# A nanobody against an anti-sigma factor antagonist

The target, an anti-sigma factor antagonist from Candidatus Cloacimonadota, reads: MDLDFKKDNDIGIIKISGRLVVSNAREFKENINKYIEQSRFLVLDLTDMDYIDSLGLGSLINCYKSITENDGDLYIAGLQSKPKTLFQITKAYLIFSIFDNVEEAIASLKQKIFSAVSQS

The starting nanobody reads: EVQLQASGGGFVQPGGSLRLSCAASGSAELPPTTGWFRQAPGKEREFVSAIRTIFAVKSYYADSVKGRFTISRDNSKNTVYLQMNSLRAEDTATYYCAPEQLMASKSSYDYWGQGTQVTVSS

Structure prediction before any mutation:
Amino acid sequence: MDLDFKKDNDIGIIKISGRLVVSNAREFKENINKYIEQSRFLVLDLTDMDYIDSLGLGSLINCYKSITENDGDLYIAGLQSKPKTLFQITKAYLIFSIFDNVEEAIASLKQKIFSAVSQS
Amino acid sequence: EVQLQASGGGFVQPGGSLRLSCAASGSAELPPTTGWFRQAPGKEREFVSAIRTIFAVKSYYADSVKGRFTISRDNSKNTVYLQMNSLRAEDTATYYCAPEQLMASKSSYDYWGQGTQVTVSS
């Protein structure tokens, strides 16, 4: 598993490459906590993630929960066909906002950033 | 397939109030994040408000409606509401509700249904 992080203004873009599974879910969590400190509005670019297991998916769900607890939000982009099977079986598509590409995810998240000025 | 239906529009004087409803049909649950958009004739469809109820609850508002509109969800009725107060002529539009993930692409707009008309005039 390889992680890459970059910012586009107030939006953090995290690219996950390879496999997100039980053996690396802790490493994923540790890196994500570091990135959340830099931006609470995130796009997960899953374009090059070719596999995910149930514990890997649980780590994504916990990441999303943590971000919402810090008054942020998280979108997924570029979910590939193999990992998509797990999202369908578990109905995780009812939890996450999943976009076809990073550009659409960024555009939609920018609307929420402008709106996040209001009190919760 | 679940569709969300907006209702509760009408004619109202400036300064008046309306409450819009967004309900899922059939046995389906409302999506965890539901949003309101509006479109006036000759204008692009614009974001109004959204509510996320998965994990920490959060409400979002466009600047043009902050302090006047309130979004809420009643889980017992499986309905999201938009309470619109202090209405102005510029709030005149067709109002649509949709799941958040369908708001990101213009090609998805065809699946949002007919919307409900809000007309604010003296």

The site spans the target helix carrying Tyr64 and Thr68, hydrophobic Leu94 and Ile95, strand residues Asp73, Tyr75 and Ser97, and the C-terminal helix around Lys112. Numbering runs sequentially along each chain, without an antibody scheme. Swapped residues are always the binder's, and the partners they touch are the target's. All structures and outcomes here come from computation, and none from the bench.

## The polar patch and its flanks

Round 1 puts leucine in place of Thr33, aspartate in place of Lys58 and aspartate in place of Glu100. Thr33 grazes Lys112, Lys58 forms a salt bridge with Asp71, and Glu100 hydrogen-bonds to Tyr75 and Ser97 while pairing with Lys112. Predicted affinity falls sharply, and no reliable pose emerges. Like charges facing at Asp71 and a shorter reach from position 100 are both plausible causes.

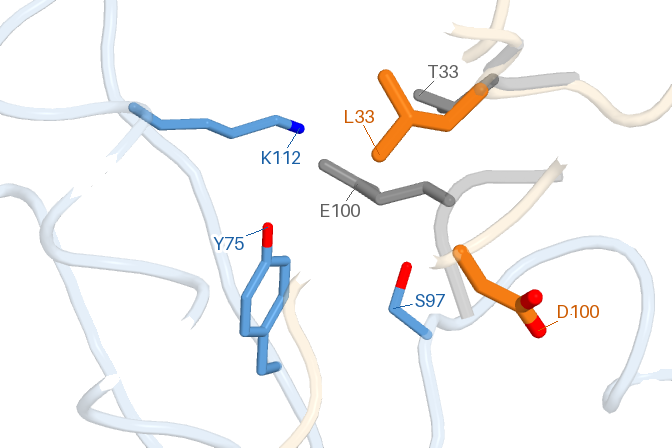
Aspartate for Glu100 and leucine for Thr33, overlaid on the earlier pose, with old side chains gray, new ones orange and target Tyr75, Ser97 and Lys112 blue. Each close-up shows one of several predicted models, with close polar atoms joined by dashes; a bond that most other predictions lack is treated as absent in the text.

Round 2 tries valine in place of Ala56, which rests on Thr68, and phenylalanine in place of Ala104, which rests on Phe99. The modelled interface improves, and both swaps are carried forward. Val56 reaches Glu69 as well as Thr68, while Phe104 lies against Ser108 and Gln111. The larger side chains probably bury more surface, though their shares cannot be separated.

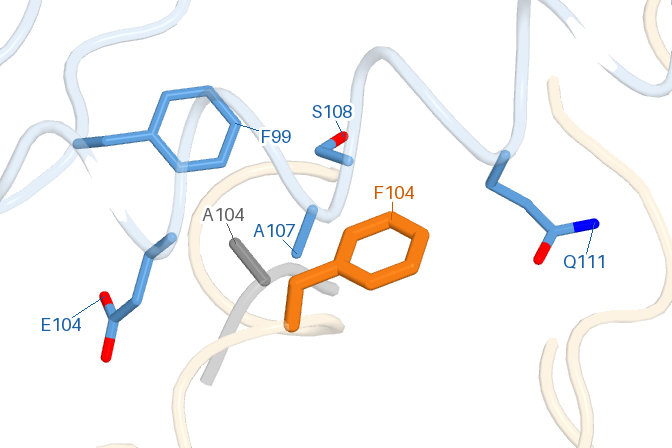
Phenylalanine for Ala104, with target Phe99, Ser108 and Gln111.

Round 3 brings asparagine in place of Thr33, which brushes Ser97 and Lys112, and valine in place of Glu100, the partner of Tyr75, Ser97 and Lys112. The variant scores far below the best design so far. Asn33 gains a hydrogen bond to Ser97, but valine can replace none of the carboxylate's polar bonds, the likely cost.

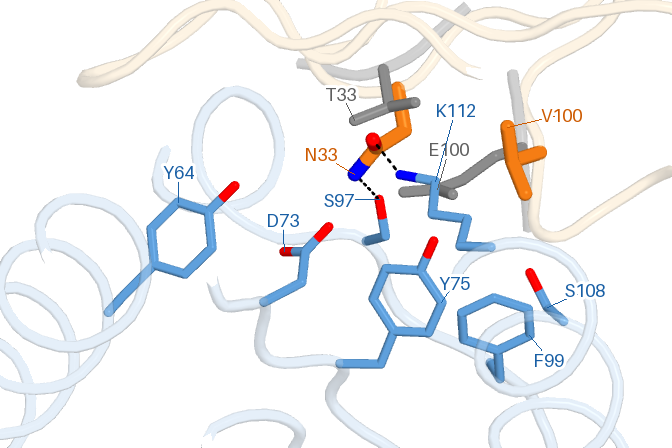
Valine for Glu100 and asparagine for Thr33, with target Tyr75, Ser97 and Lys112.

Round 4 has threonine in place of Glu29, which leans on Leu94, and arginine in place of Ser105, which hydrogen-bonds to target Glu104. The predicted effect is neutral, and neither is kept. Thr29 loses touch while Arg105 pairs with target Asp100, so the changes may cancel or simply matter little.

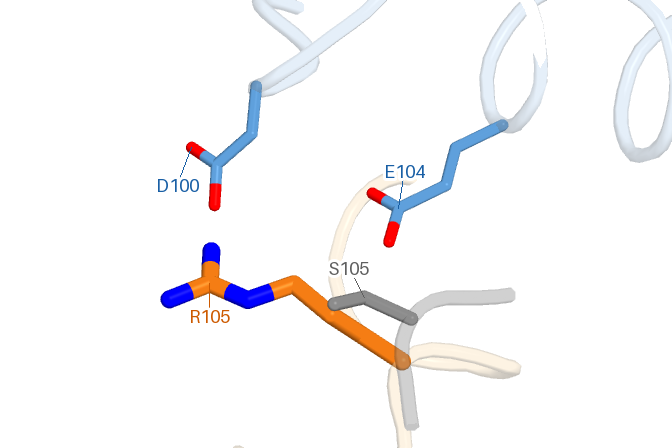
Arginine for Ser105, with target Asp100 and Glu104.

Round 5 sets serine in place of Glu100, with its three polar partners, and tyrosine in place of Phe104, which covers Ser108 and Gln111. The modelled interface deteriorates badly. Ser100 holds only Ser97, and Tyr104 merely skims Lys84. Serine, short and uncharged, presumably cannot span the patch.

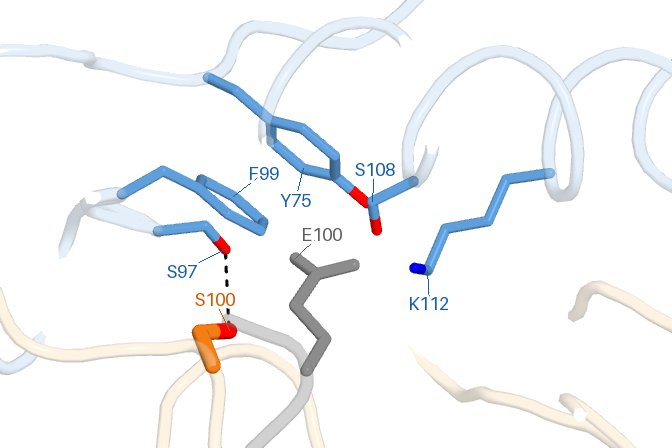
Serine for Glu100, with target Tyr75, Ser97 and Lys112.

## The helix face and the Leu94 region

Round 6 introduces glycine in place of Pro32, lysine in place of Arg52 and serine in place of Phe55. Pro32 contacts Leu94 through Phe96; Arg52 pairs with Asp73 and bonds to the Gly72 backbone; Phe55 covers Tyr64, Lys65, Thr68 and Ile95. The predicted effect is strongly negative. Gly32 gains a backbone bond to Leu94, and Lys52 keeps the salt bridge but sits near like-charged Lys112. Much of the packing from positions 32 and 55 disappears, which probably contributes.

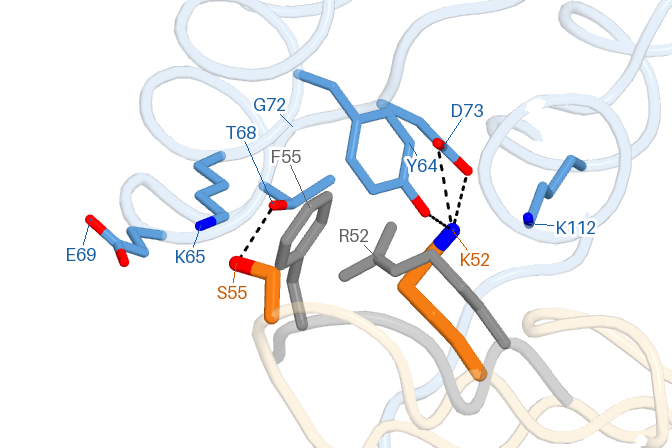
Lysine for Arg52 and serine for Phe55, with target Tyr64, Lys65, Thr68, Asp73 and Lys112.

Round 7 uses glutamate in place of Leu30, which hardly reaches Leu94, and asparagine in place of Glu100, the link to Tyr75, Ser97 and Lys112. Predicted affinity falls steeply, and the pose becomes uncertain. The shorter, neutral amide cannot form the salt bridge, though the new charge near Leu94 could also hurt.

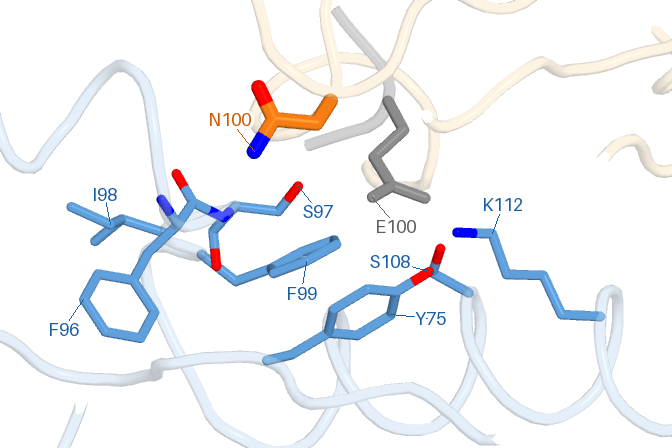
Asparagine for Glu100, overlaid on the earlier pose, with target Tyr75, Ser97 and Lys112.

Round 8 combines alanine in place of Pro32 (on Leu94 through Phe96), lysine in place of Val56 (on Thr68 and Glu69) and glycine in place of Phe104 (on Ser108 and Gln111). The set is predicted to be tolerated but is not adopted. Ala32 bonds to the Leu94 backbone and touches Ile95, Lys56 takes over Asp71 from Lys58, and Gly104 makes no lasting contact. The ring at 104 thus seems dispensable, at least in this company.

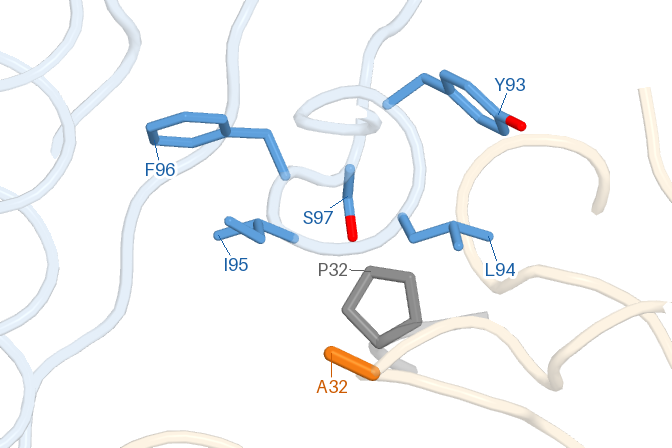
Alanine for Pro32, with target Leu94, Ile95 and Phe96.

Round 9 puts glutamate in place of Lys58, the partner of Asp71, and serine in place of Glu100, the partner of Tyr75, Ser97 and Lys112. The variant scores far lower and has no dependable pose. Both salt bridges become impossible, and Glu58 may repel Asp71.

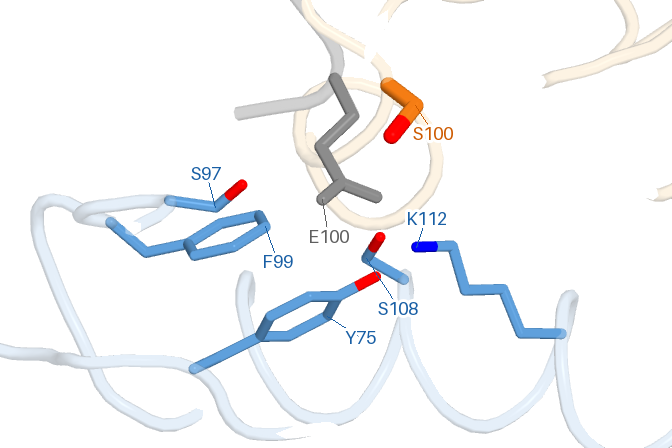
Serine for Glu100, overlaid on the earlier pose, with target Tyr75, Ser97 and Lys112.

Round 10 tries aspartate in place of Pro32 (on Leu94 through Phe96), arginine in place of Phe55 (on the Tyr64 helix and Ile95) and tyrosine in place of Gln101 (on Ile98 and Phe99). This is predicted to be very damaging, leaving no trustworthy pose. Burying charges against largely nonpolar surfaces is a likely penalty.

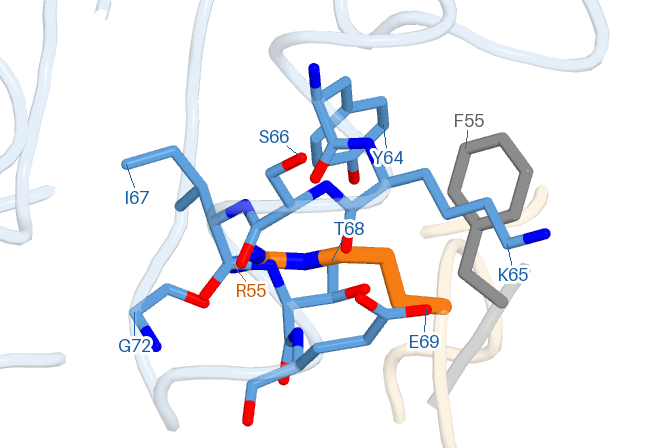
Arginine for Phe55, overlaid on the earlier pose, with target Tyr64, Lys65 and Thr68.

Round 11 returns to two of those sites, with phenylalanine in place of Pro32, beside Leu94, and lysine in place of Gln101, beside Ile98 and Phe99. Predicted affinity rises, and this becomes the best design so far. Phe32 packs against Leu94 and Ile95 and bonds to the Leu94 backbone, while Lys101 lies along Phe99. Unlike proline, phenylalanine has a backbone NH to donate, but glycine and alanine made that bond too, so added packing or Lys101 may matter as well.

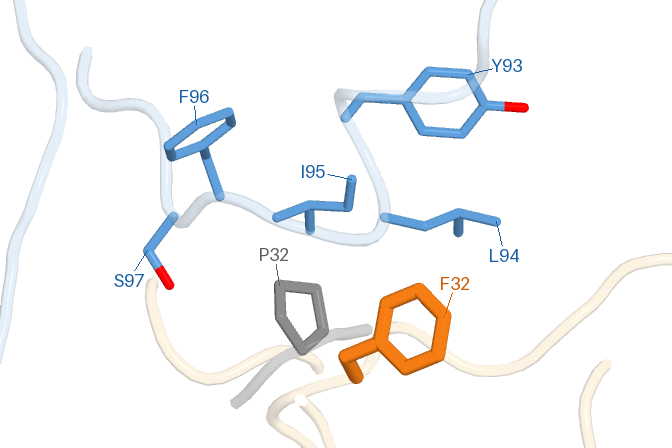
Phenylalanine for Pro32, with target Leu94, Ile95 and Phe96.

Round 12 places isoleucine in place of Phe32, which covers Leu94 and Ile95, and leucine in place of Ser59, whose backbone bonds to Gln119. Predicted affinity holds level, so both earlier residues stay. Leu59 only brushes Gln119, while Ile32 reproduces phenylalanine's contacts, suggesting that position 32 needs no aromatic ring.

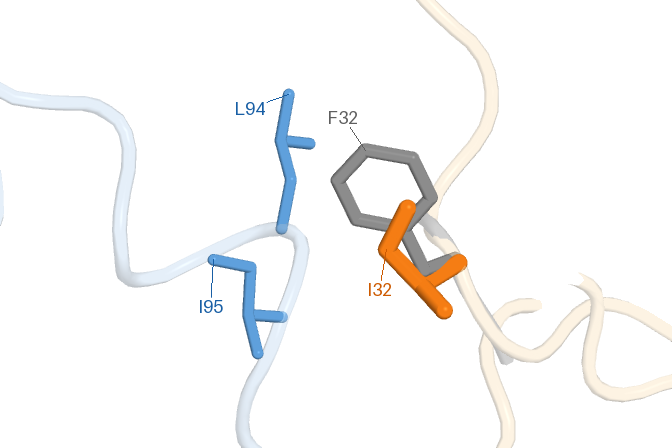
Isoleucine for Phe32, with target Leu94 and Ile95.

## The rim and the loops across the site

Round 13 brings leucine in place of Glu29 (against Leu94), serine in place of Pro31 (just grazing it) and leucine in place of Met103 (without a regular partner). The predicted effect is positive, and all three are kept. Leu29 still meets Leu94, Ser31 skims Tyr93 and Leu94, and Leu103 remains unengaged. The contacts explain little, although leucine should suit a hydrophobic neighbor better than glutamate does.

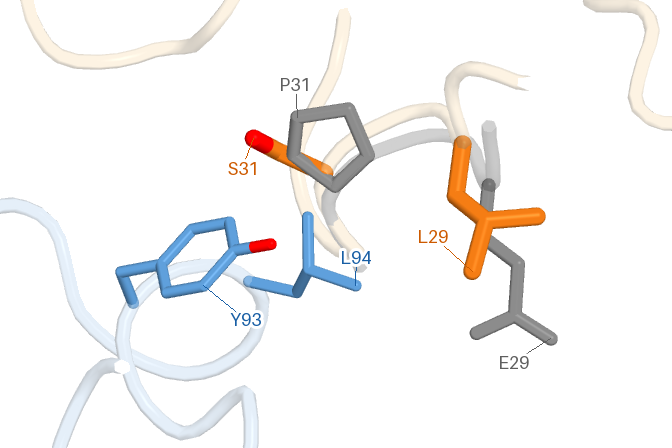
Leucine for Glu29 and serine for Pro31, with target Tyr93 and Leu94.

Round 14 has methionine in place of Ser31 (near Tyr93 and Leu94), histidine in place of Phe32 (on Leu94 and Ile95) and leucine in place of Phe104 (on Ser108, Gln111 and Lys112). The modelled interface deteriorates markedly. Met31 gains packing on Leu94, but His32 loses Ile95 and the backbone bond, and Leu104 retains only Ser108. Since glycine at 104 was tolerated, the more polar residue at 32 is the likelier cause.

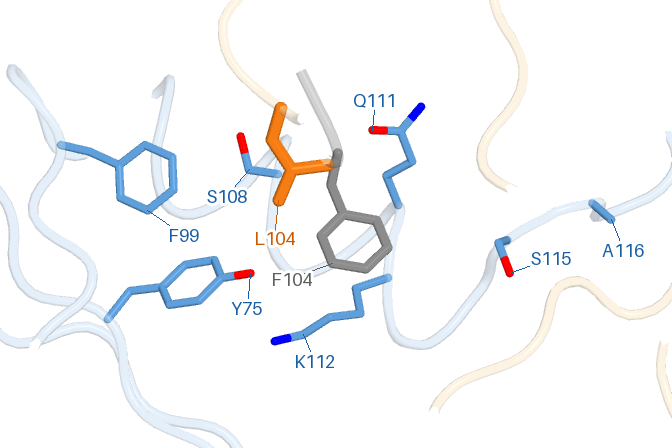
Leucine for Phe104, with target Ser108, Gln111 and Lys112.

Round 15 sets proline in place of Ser31 (near Tyr93 and Leu94), threonine in place of Val56 (on Thr68 and Glu69) and proline in place of Lys106 (without a consistent contact). The variant scores about level and is set aside. Thr56 loses the helix and binder Arg52 loses its salt bridge, yet the cost is negligible, which the contacts leave unexplained.

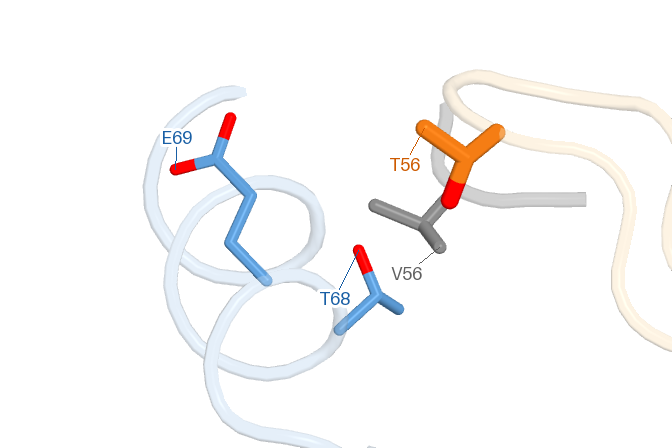
Threonine for Val56, with target Thr68 and Glu69.

Round 16 tries glutamine in place of Thr33, which grazes Tyr64, and glutamine in place of Arg52, which touches Thr68 and pairs with Asp73. Predicted affinity falls a long way. Both glutamines bond to Tyr64, and Gln33 also takes Ser97, which binder Glu100 loses. That displacement may matter more than the missing Asp73 bridge, whose loss was tolerated in round 15.

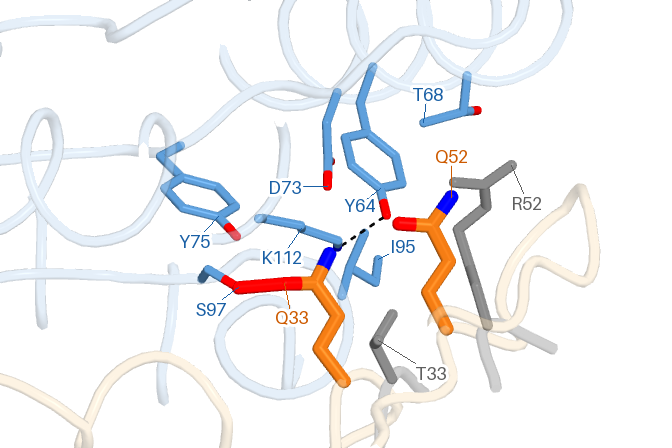
Glutamines for Arg52 and Thr33, with target Tyr64, Thr68, Asp73 and Ser97.

Round 17 puts isoleucine in place of Leu30 (at the edge of Leu94), proline in place of Glu100 (bonded to Tyr75, Ser97 and Lys112) and leucine in place of Phe104 (on Ser108, Gln111 and Lys112). The combination is predicted to be severely damaging, with no convincing pose. Proline removes the carboxylate and constrains CDR3, making it the main suspect.

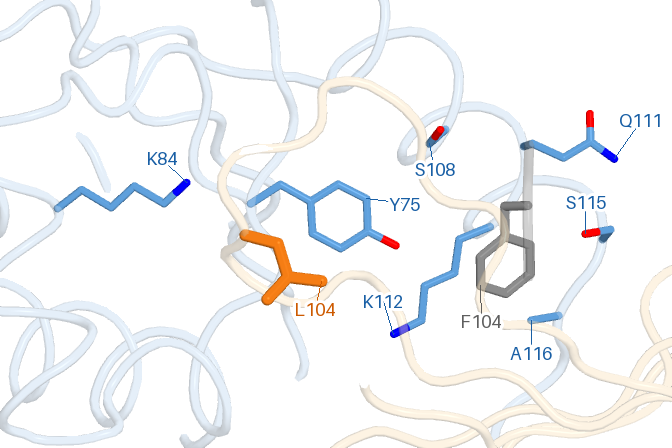
Leucine for Phe104, overlaid on the earlier pose, with target Ser108, Gln111 and Lys112.

## The whole interface

The best design overall comes from round 13. It carries Leu29, Ser31, Phe32, Val56, Lys101, Leu103 and Phe104, and scores far above the start, with a confidently predicted interface.

Its sequence is: EVQLQASGGGFVQPGGSLRLSCAASGSALLSFTTGWFRQAPGKEREFVSAIRTIFVVKSYYADSVKGRFTISRDNSKNTVYLQMNSLRAEDTATYYCAPEKLLFSKSSYDYWGQGTQVTVSS

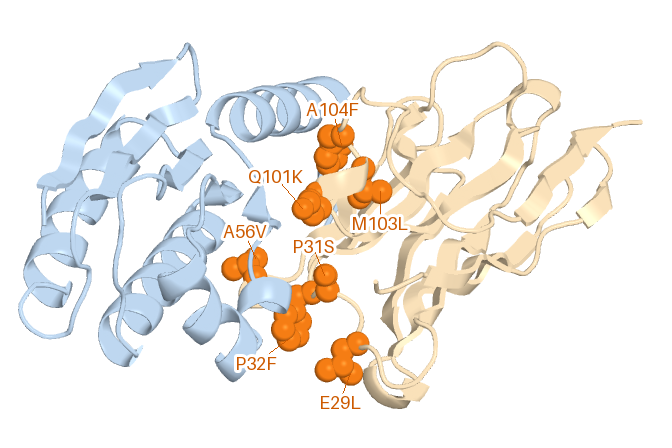
The final complex, with the target pale blue, the binder pale orange and side chains that differ from the start as orange spheres.

Above all, the predictions favor glutamate at binder position 100, long enough to join target Tyr75, Ser97 and Lys112. Every variant replacing it fares far worse, although each carries other swaps too. They also favor a sizeable hydrophobic residue at 32, packing against Leu94 and Ile95 while its backbone bonds to Leu94, with leucine at 29 alongside.

On the Tyr64 helix, the favored arrangement is phenylalanine at 55, flanked by arginine at 52 near Asp73 and lysine at 58 near Asp71. Framework residues 60 and 61, never varied, hold the target's C-terminal stretch. Valine at 56 and phenylalanine at 104 add packing but appear replaceable.

Though each is seen only in combination, the swaps to avoid on these predictions are acids at 58, aspartate or histidine at 32, serine or arginine at 55, replacements for Arg52, and larger residues at 33 that may intrude on the polar patch around Glu100.